Researcher: How does a binder hold a surface that mixes greasy side chains, charges and a strand's backbone groups, each needing a different partner? The target is TusC, a sulfurtransferase complex subunit from Cellvibrionaceae, and the binder is an 81-residue minibinder.

Target: MRRQLLFINRHSPYGESVARDALDAVMTAAAYDQHISLLFLDDGVFQLLVGQAPGSIAQKSLGASLPALPLYEVEDIYVHLGSLQARGLSPEDLILESVTLLDDAAVQALRARQDHILSF

Starting binder: MEEKEKEIKELFEEILEYLKRLESSDEEERKYLRSRIIEALVRLLLLSDPPIRPEITPDPDENGGFTISIKEYFDDDADDQ

Here is the predicted structure of the unmutated complex.
Amino acid sequence: MRRQLLFINRHSPYGESVARDALDAVMTAAAYDQHISLLFLDDGVFQLLVGQAPGSIAQKSLGASLPALPLYEVEDIYVHLGSLQARGLSPEDLILESVTLLDDAAVQALRARQDHILSF
Amino acid sequence: MEEKEKEIKELFEEILEYLKRLESSDEEERKYLRSRIIEALVRLLLLSDPPIRPEITPDPDENGGFTISIKEYFDDDADDQ
Repeated sequence: MRRQLLFINRHSPYGESVARDALDAVMTAAAYDQHISLLFLDDGVFQLLVGQAPGSIAQKSLGASLPALPLYEVEDIYVHLGSLQARGLSPEDLILESVTLLDDAAVQALRARQDHILSF
Repeated sequence: MEEKEKEIKELFEEILEYLKRLESSDEEERKYLRSRIIEALVRLLLLSDPPIRPEITPDPDENGGFTISIKEYFDDDADDQ
């Protein structure tokens, strides 16, 4: 039975390795053939910026790995609109073209539909 | 069943052991331990059954490790409304 799993990315790709940990969790769950939804909110939206270069340390090429997610059947990718607006960002700044933008109510509805949530 | 509950408890204990080691690890060992913790968390979620819907939040701490929070969601508001 496929469960519905929501992965929330809340942290910047810089200064912390949690963003890579979140990606590893998504890839692990995809290997178990689960239904994956991925939501970027708060500082997590910085993971999606166009033109980012990874740091030379533990910050590997997240920008190359995130666009590859559909190849692993992770296609339900969401971005919180309020988080973009609070940071002065627009959808044109993102490296992914086929994300779904969610307002606060839609985020709550998404969370309510999930069997499990892992929030990084 | 009690067997599944025992497996969940053992998995929690495994995660706690990795977290303890993480506090005193070098950078390379921390990468390994973080990966093991992440795999264990996913396995823990897959063992959980309705009506319990846990939300697990591993937040980075000031020592390069995780503080892990677990929230449980229930549909208990329907009984008292």

Modeller: The structures and outcomes here are all computed, not measured. The binder's second helix lies against the target's Asp21 to Tyr32, while its first strand pairs with the target's Ile117 and Ser119.

Researcher: What is the expected effect of L46D, T57Q and F66N on binding?

Modeller: They are expected to diminish it. The binder's Leu46 rests against the target's Tyr32 and Gln34, Thr57 against Ser119, and Phe66 against Asp21. The variant has no reliable placement; trading hydrophobic side chains for polar ones may be why.

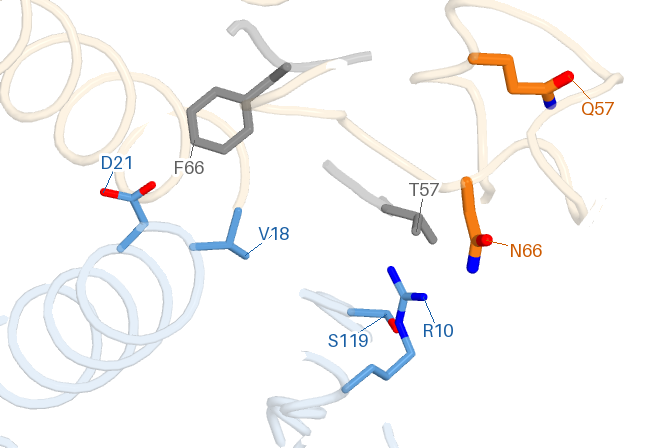
F66N and T57Q, overlaid on the earlier pose near target Arg10, Val18, Asp21 and Ser119, with old side chains gray, new ones orange and target residues blue. Throughout, dashed lines are the polar contacts of just the one model drawn; the text counts only contacts that most of the models share.

Researcher: After L46I alone, does the binder hold more or less avidly?

Modeller: More avidly, the prediction says, so it is kept. Ile46 retains the target's Tyr32 and Gln34 and adds a backbone hydrogen bond to Arg3, while the binder's Pro50 and Ile52 reach the target's His116. Branching nearer the backbone may seat this helix end better.

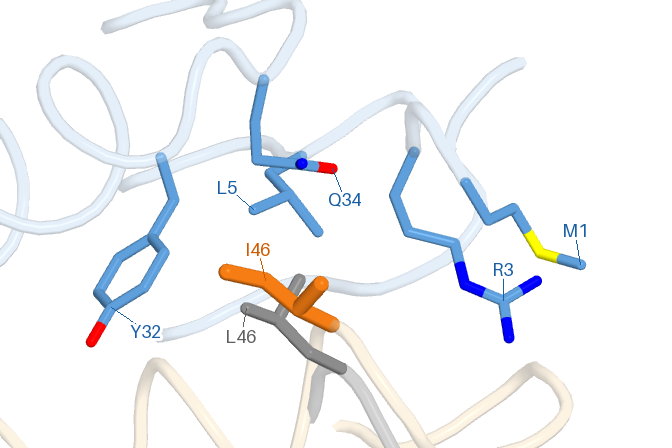
L46I beside target Arg3, Tyr32 and Gln34.

Researcher: In what direction would L45N with E55Q move binding?

Modeller: Sharply downward, as modelled. The binder's Leu45 covers the target's His116 and Leu118, and Glu55 touches Ser119. No dependable pose emerges afterward. Asparagine probably covers that patch poorly, though its effect is not isolated.

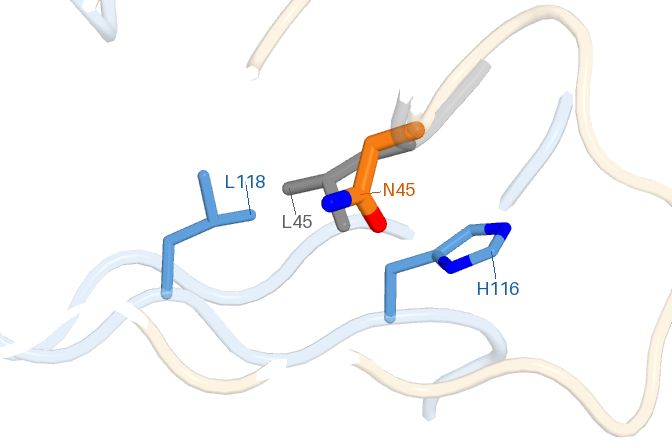
L45N beside target His116 and Leu118.

Researcher: Which way does affinity move with S48A, P54L and D59T?

Modeller: Upward in the prediction, and all three carry forward. The pose shifts. The binder's Ala48 keeps serine's backbone bonds to the target's Arg3 and His116. Pro54 pairs with the target's Ser119, whereas Leu54 bonds to His116 and Ile117, perhaps helped by the backbone NH that proline lacks. Position 59 has no lasting contact either way.

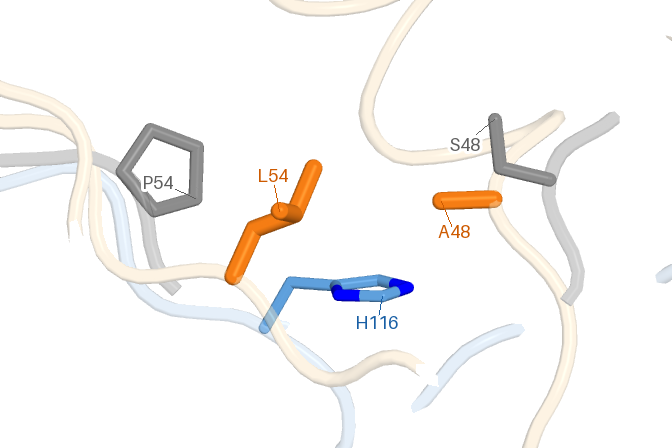
P54L and S48A near target His116, with the old binder overlaid on the new pose.

Researcher: Do L45F and L47M sacrifice binding strength?

Modeller: Yes, predicted strength falls heavily. The binder's Phe45 keeps the target's His116 and adds Leu118, while position 47 still only grazes Arg3. But the binder's Ala48 loses its bond to His116 and Asp49 its salt bridge to Arg3, suggesting that the ring displaces the adjoining loop.

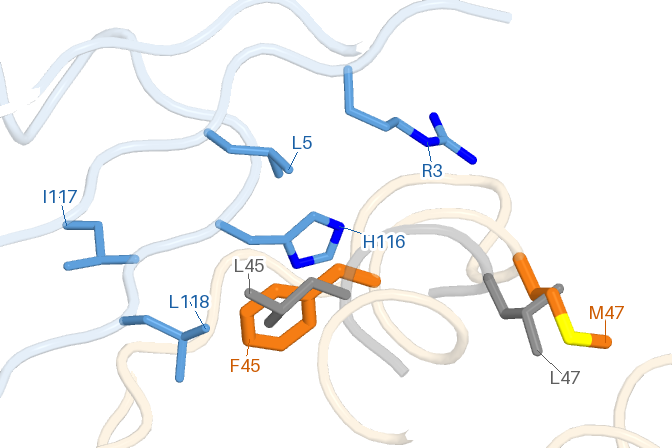
L45F and L47M near target Arg3, His116 and Leu118.

Researcher: What does V42T do to affinity?

Modeller: It lowers predicted affinity. The binder's Val42 nestles against the target's Ala25, Thr28 and Ala29; threonine loses Ala25, and the binder's Glu39 loses its hydrogen bond to Tyr32. The shapes are similar, so the hydroxyl probably suits this largely nonpolar spot poorly.

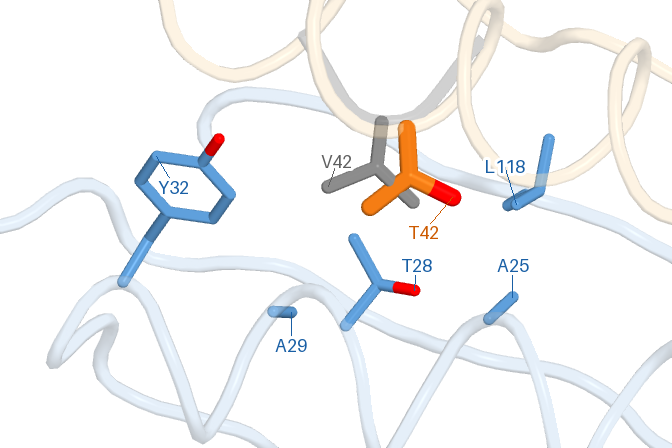
V42T among target Ala25, Thr28 and Ala29.

Researcher: What should I expect from K4R, L54E and F66Y?

Modeller: Greatly diminished binding is expected. The binder's position 4 remains positive beside the target's Arg3. Glu54 keeps the pairing with Ile117 but loses the bond to His116, and Tyr66 hydrogen-bonds to the target's Asp21 instead of lying against Asp21 and Phe120. The new polar contact seems not to repay the losses.

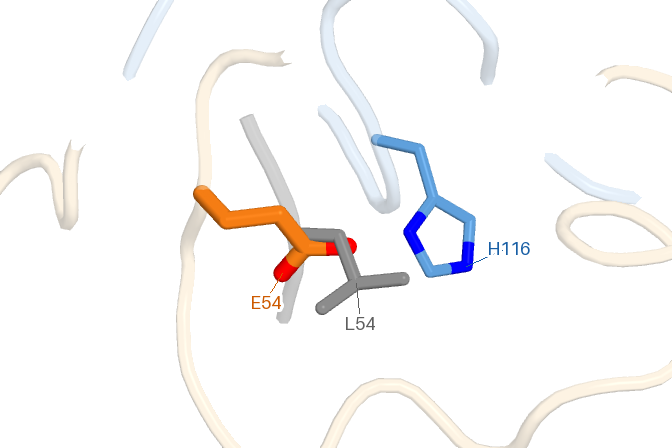
L54E beside target His116.

Researcher: Is binding more or less avid after L22I and R53K?

Modeller: More avid, by prediction, and both stay. The binder's Arg53 bonds to the backbone of the target's Ala112 and Gln114; Lys53 bonds to that of Arg111 and Gln114 and also lies along Ile117. Position 22 has no persistent contact, making lysine the likelier contributor.

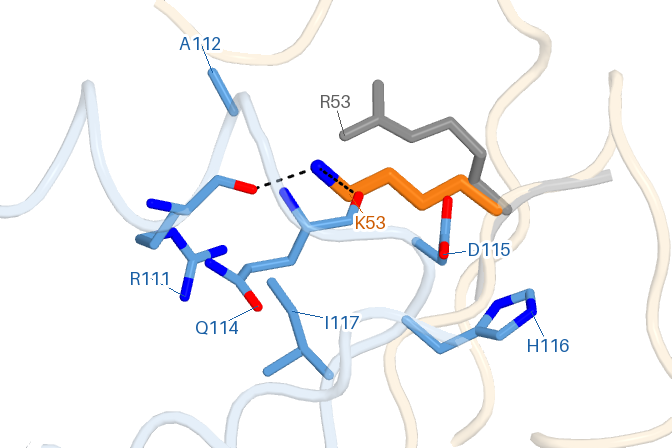
R53K near target Arg111, Ala112, Gln114 and Ile117.

Researcher: In what direction, if any, would S24T move binding?

Modeller: Predicted binding stays about level. Neither side chain, on the binder's first helix, holds a contact with the target. The best design so far keeps serine.

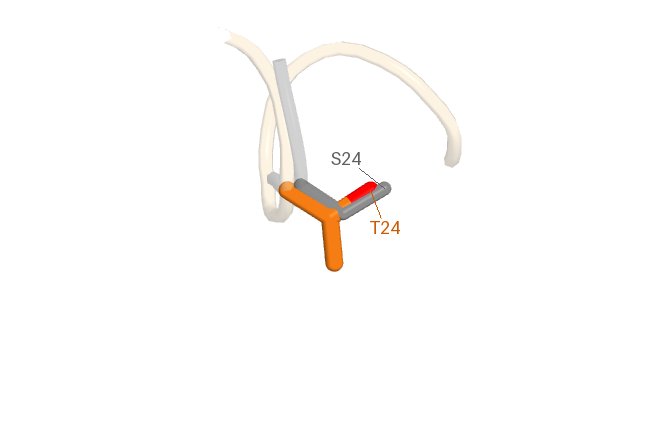
S24T, with no target residue close enough to draw.

Researcher: Where does affinity go with R34Q, I46W and L54I?

Modeller: Far downward, as computed. The binder's Arg34 bonds to the target's Ser17 and Asp21, Ile46 sits against Tyr32, and Leu54 pairs with Ile117. The variant cannot be placed with confidence. Lost charge, tryptophan's bulk or altered branching could each contribute.

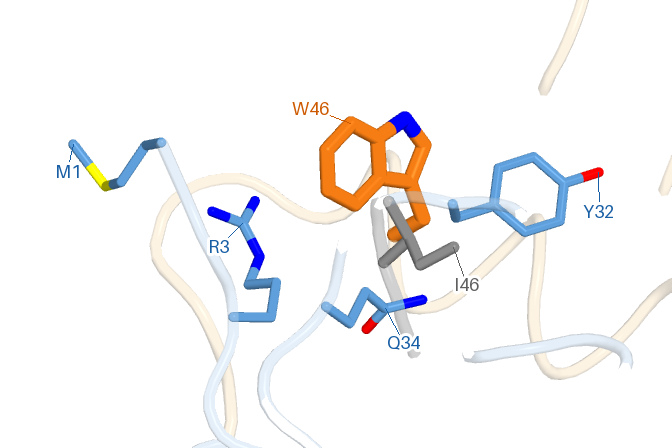
I46W near target Arg3, Tyr32 and Gln34.

Researcher: Is strength sacrificed with I56T and D80E?

Modeller: Yes, a great deal of predicted strength. The binder's Thr56 preserves backbone pairing with the target's Ile117 and Ser119 but gives up isoleucine's contact with Leu118. Position 80 loses only glancing contacts. Pairing probably needs hydrophobic packing beside it.

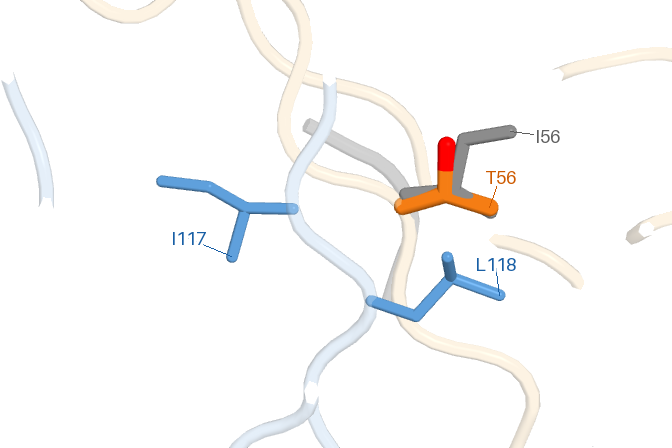
I56T beside target Ile117 and Leu118.

Researcher: What do R34E, D49W and L54Y do to affinity?

Modeller: They lower it steeply in the prediction. The binder's Glu34 puts negative charge beside the target's Asp21, where arginine forms a salt bridge. Trp49 forfeits the salt bridge to the target's Arg3, and Tyr54 loses the backbone bonds to His116 and Ile117. Any of these could be costly.

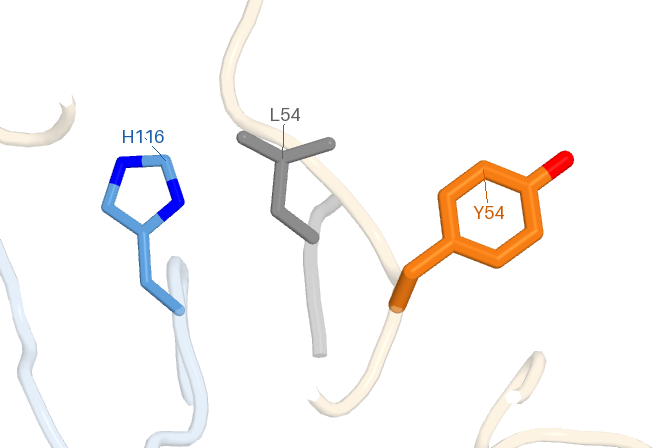
L54Y beside target His116.

Researcher: What is the expected effect of E39D with L44I?

Modeller: They are expected to enhance binding, and both join the best design so far. The binder's Asp39 gives up glutamate's contact with the target's Thr28, but keeps the hydrogen bond to Tyr32 and now lies against that residue, as does the binder's Val42. Position 44 stays out of steady contact. The shorter acid may allow a closer fit.

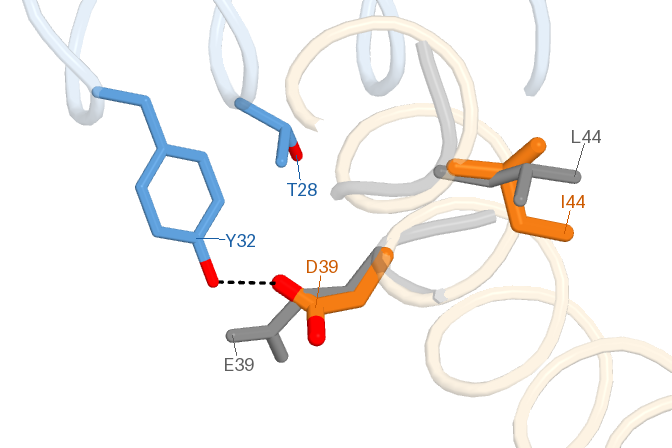
E39D and L44I, with target Thr28 and Tyr32.

Researcher: After L45W and P58F, is the hold more or less avid?

Modeller: Much less avid, the modelling suggests. The binder's Trp45 spreads across the target's His116 to Leu118 but loses leucine's backbone bond to His116. Phe58 keeps Phe120, drops Leu118 and pairs with Ser119. The pose shifts and the binder's Ile38 leaves the target's Asp24 and Ala25, as though the added bulk pries the helix away.

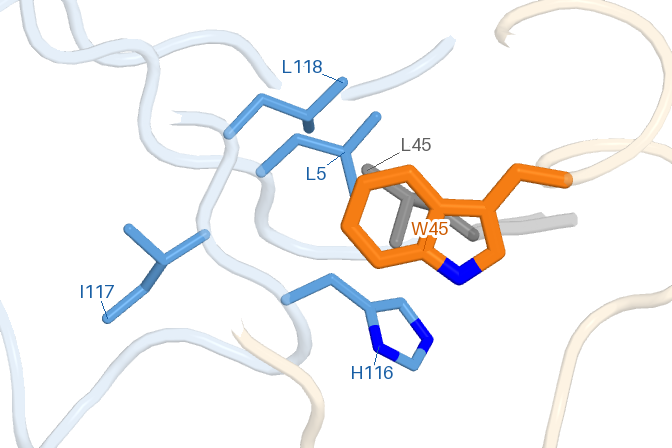
L45W near target Leu5, His116, Ile117 and Leu118.

Researcher: In what direction would V42I and P58V move binding?

Modeller: Essentially neither way, by prediction, so they are not kept. The binder's Ile42 adds the target's Phe7 to valine's contacts, while Val58 trades Leu118 for pairing with Ser119. Gains and losses may cancel.

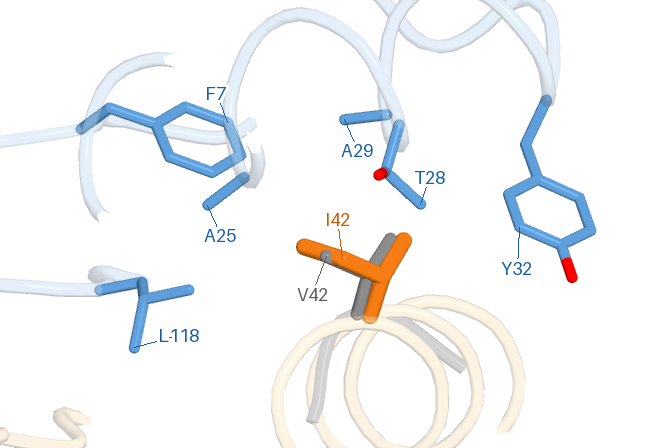
V42I among target Phe7, Thr28, Ala29 and Tyr32.

Researcher: Which way does affinity move with V42I and P60V?

Modeller: Steeply downward, as modelled. The binder's Ile42 adds the target's Phe7 and Ala25, and Val60 touches Val18 just as proline does, but the binder's Ile38 loses Asp21 and Asp24. Since V42I is tolerated alongside P58V, suspicion falls on losing the rigidity of Pro60, which the local contacts cannot confirm.

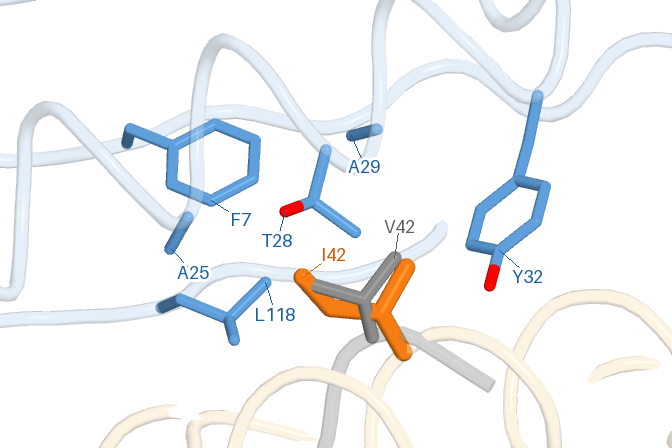
V42I near target Phe7, Ala25, Thr28 and Ala29.

Researcher: Do L45F and P50L sacrifice strength?

Modeller: Yes, the predicted loss is large. The binder's Phe45 reaches the target's Leu5, Ile117 and Leu118, yet both it and Ala48 lose their backbone bonds to His116. Leu50 loses proline's faint contact with the target's Arg3. Crowding at position 45 is again plausible.

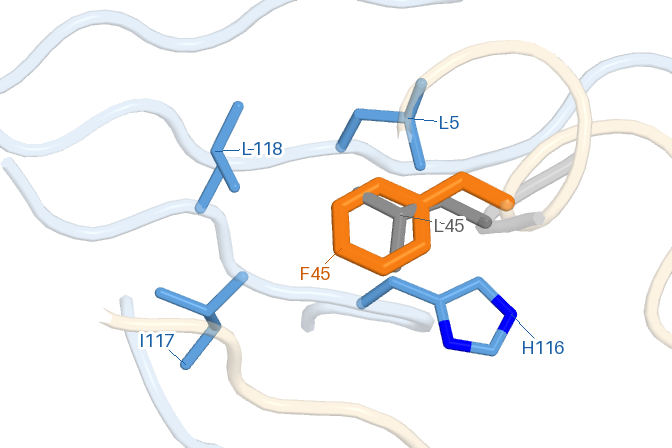
L45F near target Leu5, His116, Ile117 and Leu118.

Researcher: What do R34Y and A48L do to affinity?

Modeller: They greatly lower predicted affinity. The binder's Tyr34 touches the target's Asp21 but cannot replace arginine's salt bridge. Leu48 leans on the target's His116 instead of bonding to it, and the binder's Ile38 and Val42 lose contacts, suggesting a loosened helix.

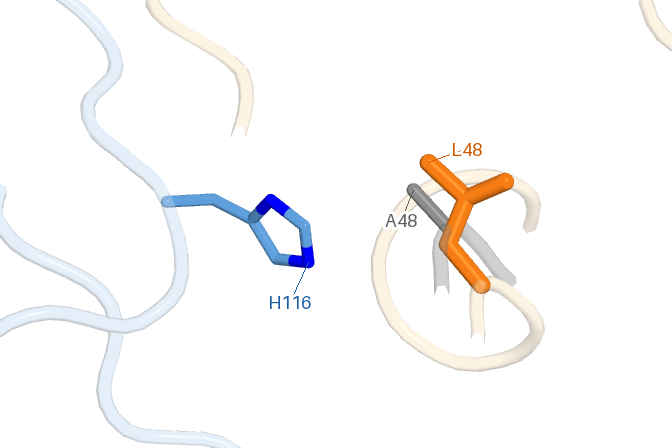
A48L beside target His116.

Researcher: Which design is best overall?

Modeller: The one carrying L22I, E39D, L44I, L46I, S48A, R53K, P54L and D59T. It is predicted to bind far better than the start, with a confidently modelled interface.

Final binder: MEEKEKEIKELFEEILEYLKRIESSDEEERKYLRSRIIDALVRILILADPPIKLEITPTPDENGGFTISIKEYFDDDADDQ

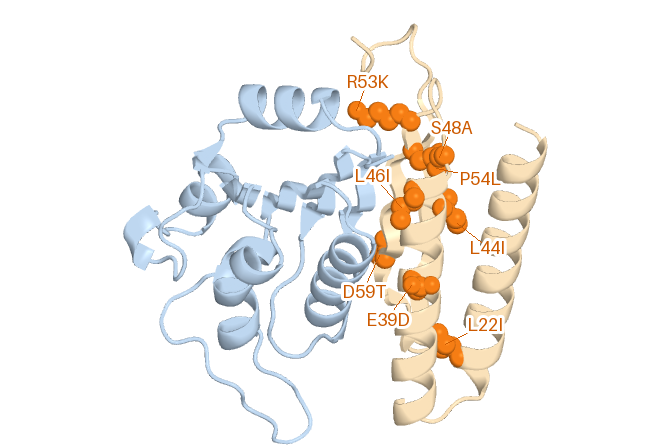
The final complex, target pale blue and binder pale orange, with side chains that differ from the start as orange spheres.

Researcher: What does this target want from a binder?

Modeller: The predictions favor aliphatic side chains along the binder's helix: Ile38 and Val42 against the target's helix, Leu45 at His116 and Ile46 at Tyr32. Around them they favor the binder's Arg34 opposite the target's Asp21, Asp49 opposite Arg3, a short acid at 39 for Tyr32 and a small residue at 48. On the binder's strand, they favor Leu54 and Ile56 pairing with the target's backbone, Lys53 along Ile117 and Ile56 covering Leu118, with Pro60 and Phe66 retained.

They disfavor polar replacements at the binder's hydrophobic positions, aromatic bulk at 45 and losing the positive charge at 34. Most of those changes come in combinations, so their individual effects remain inferences.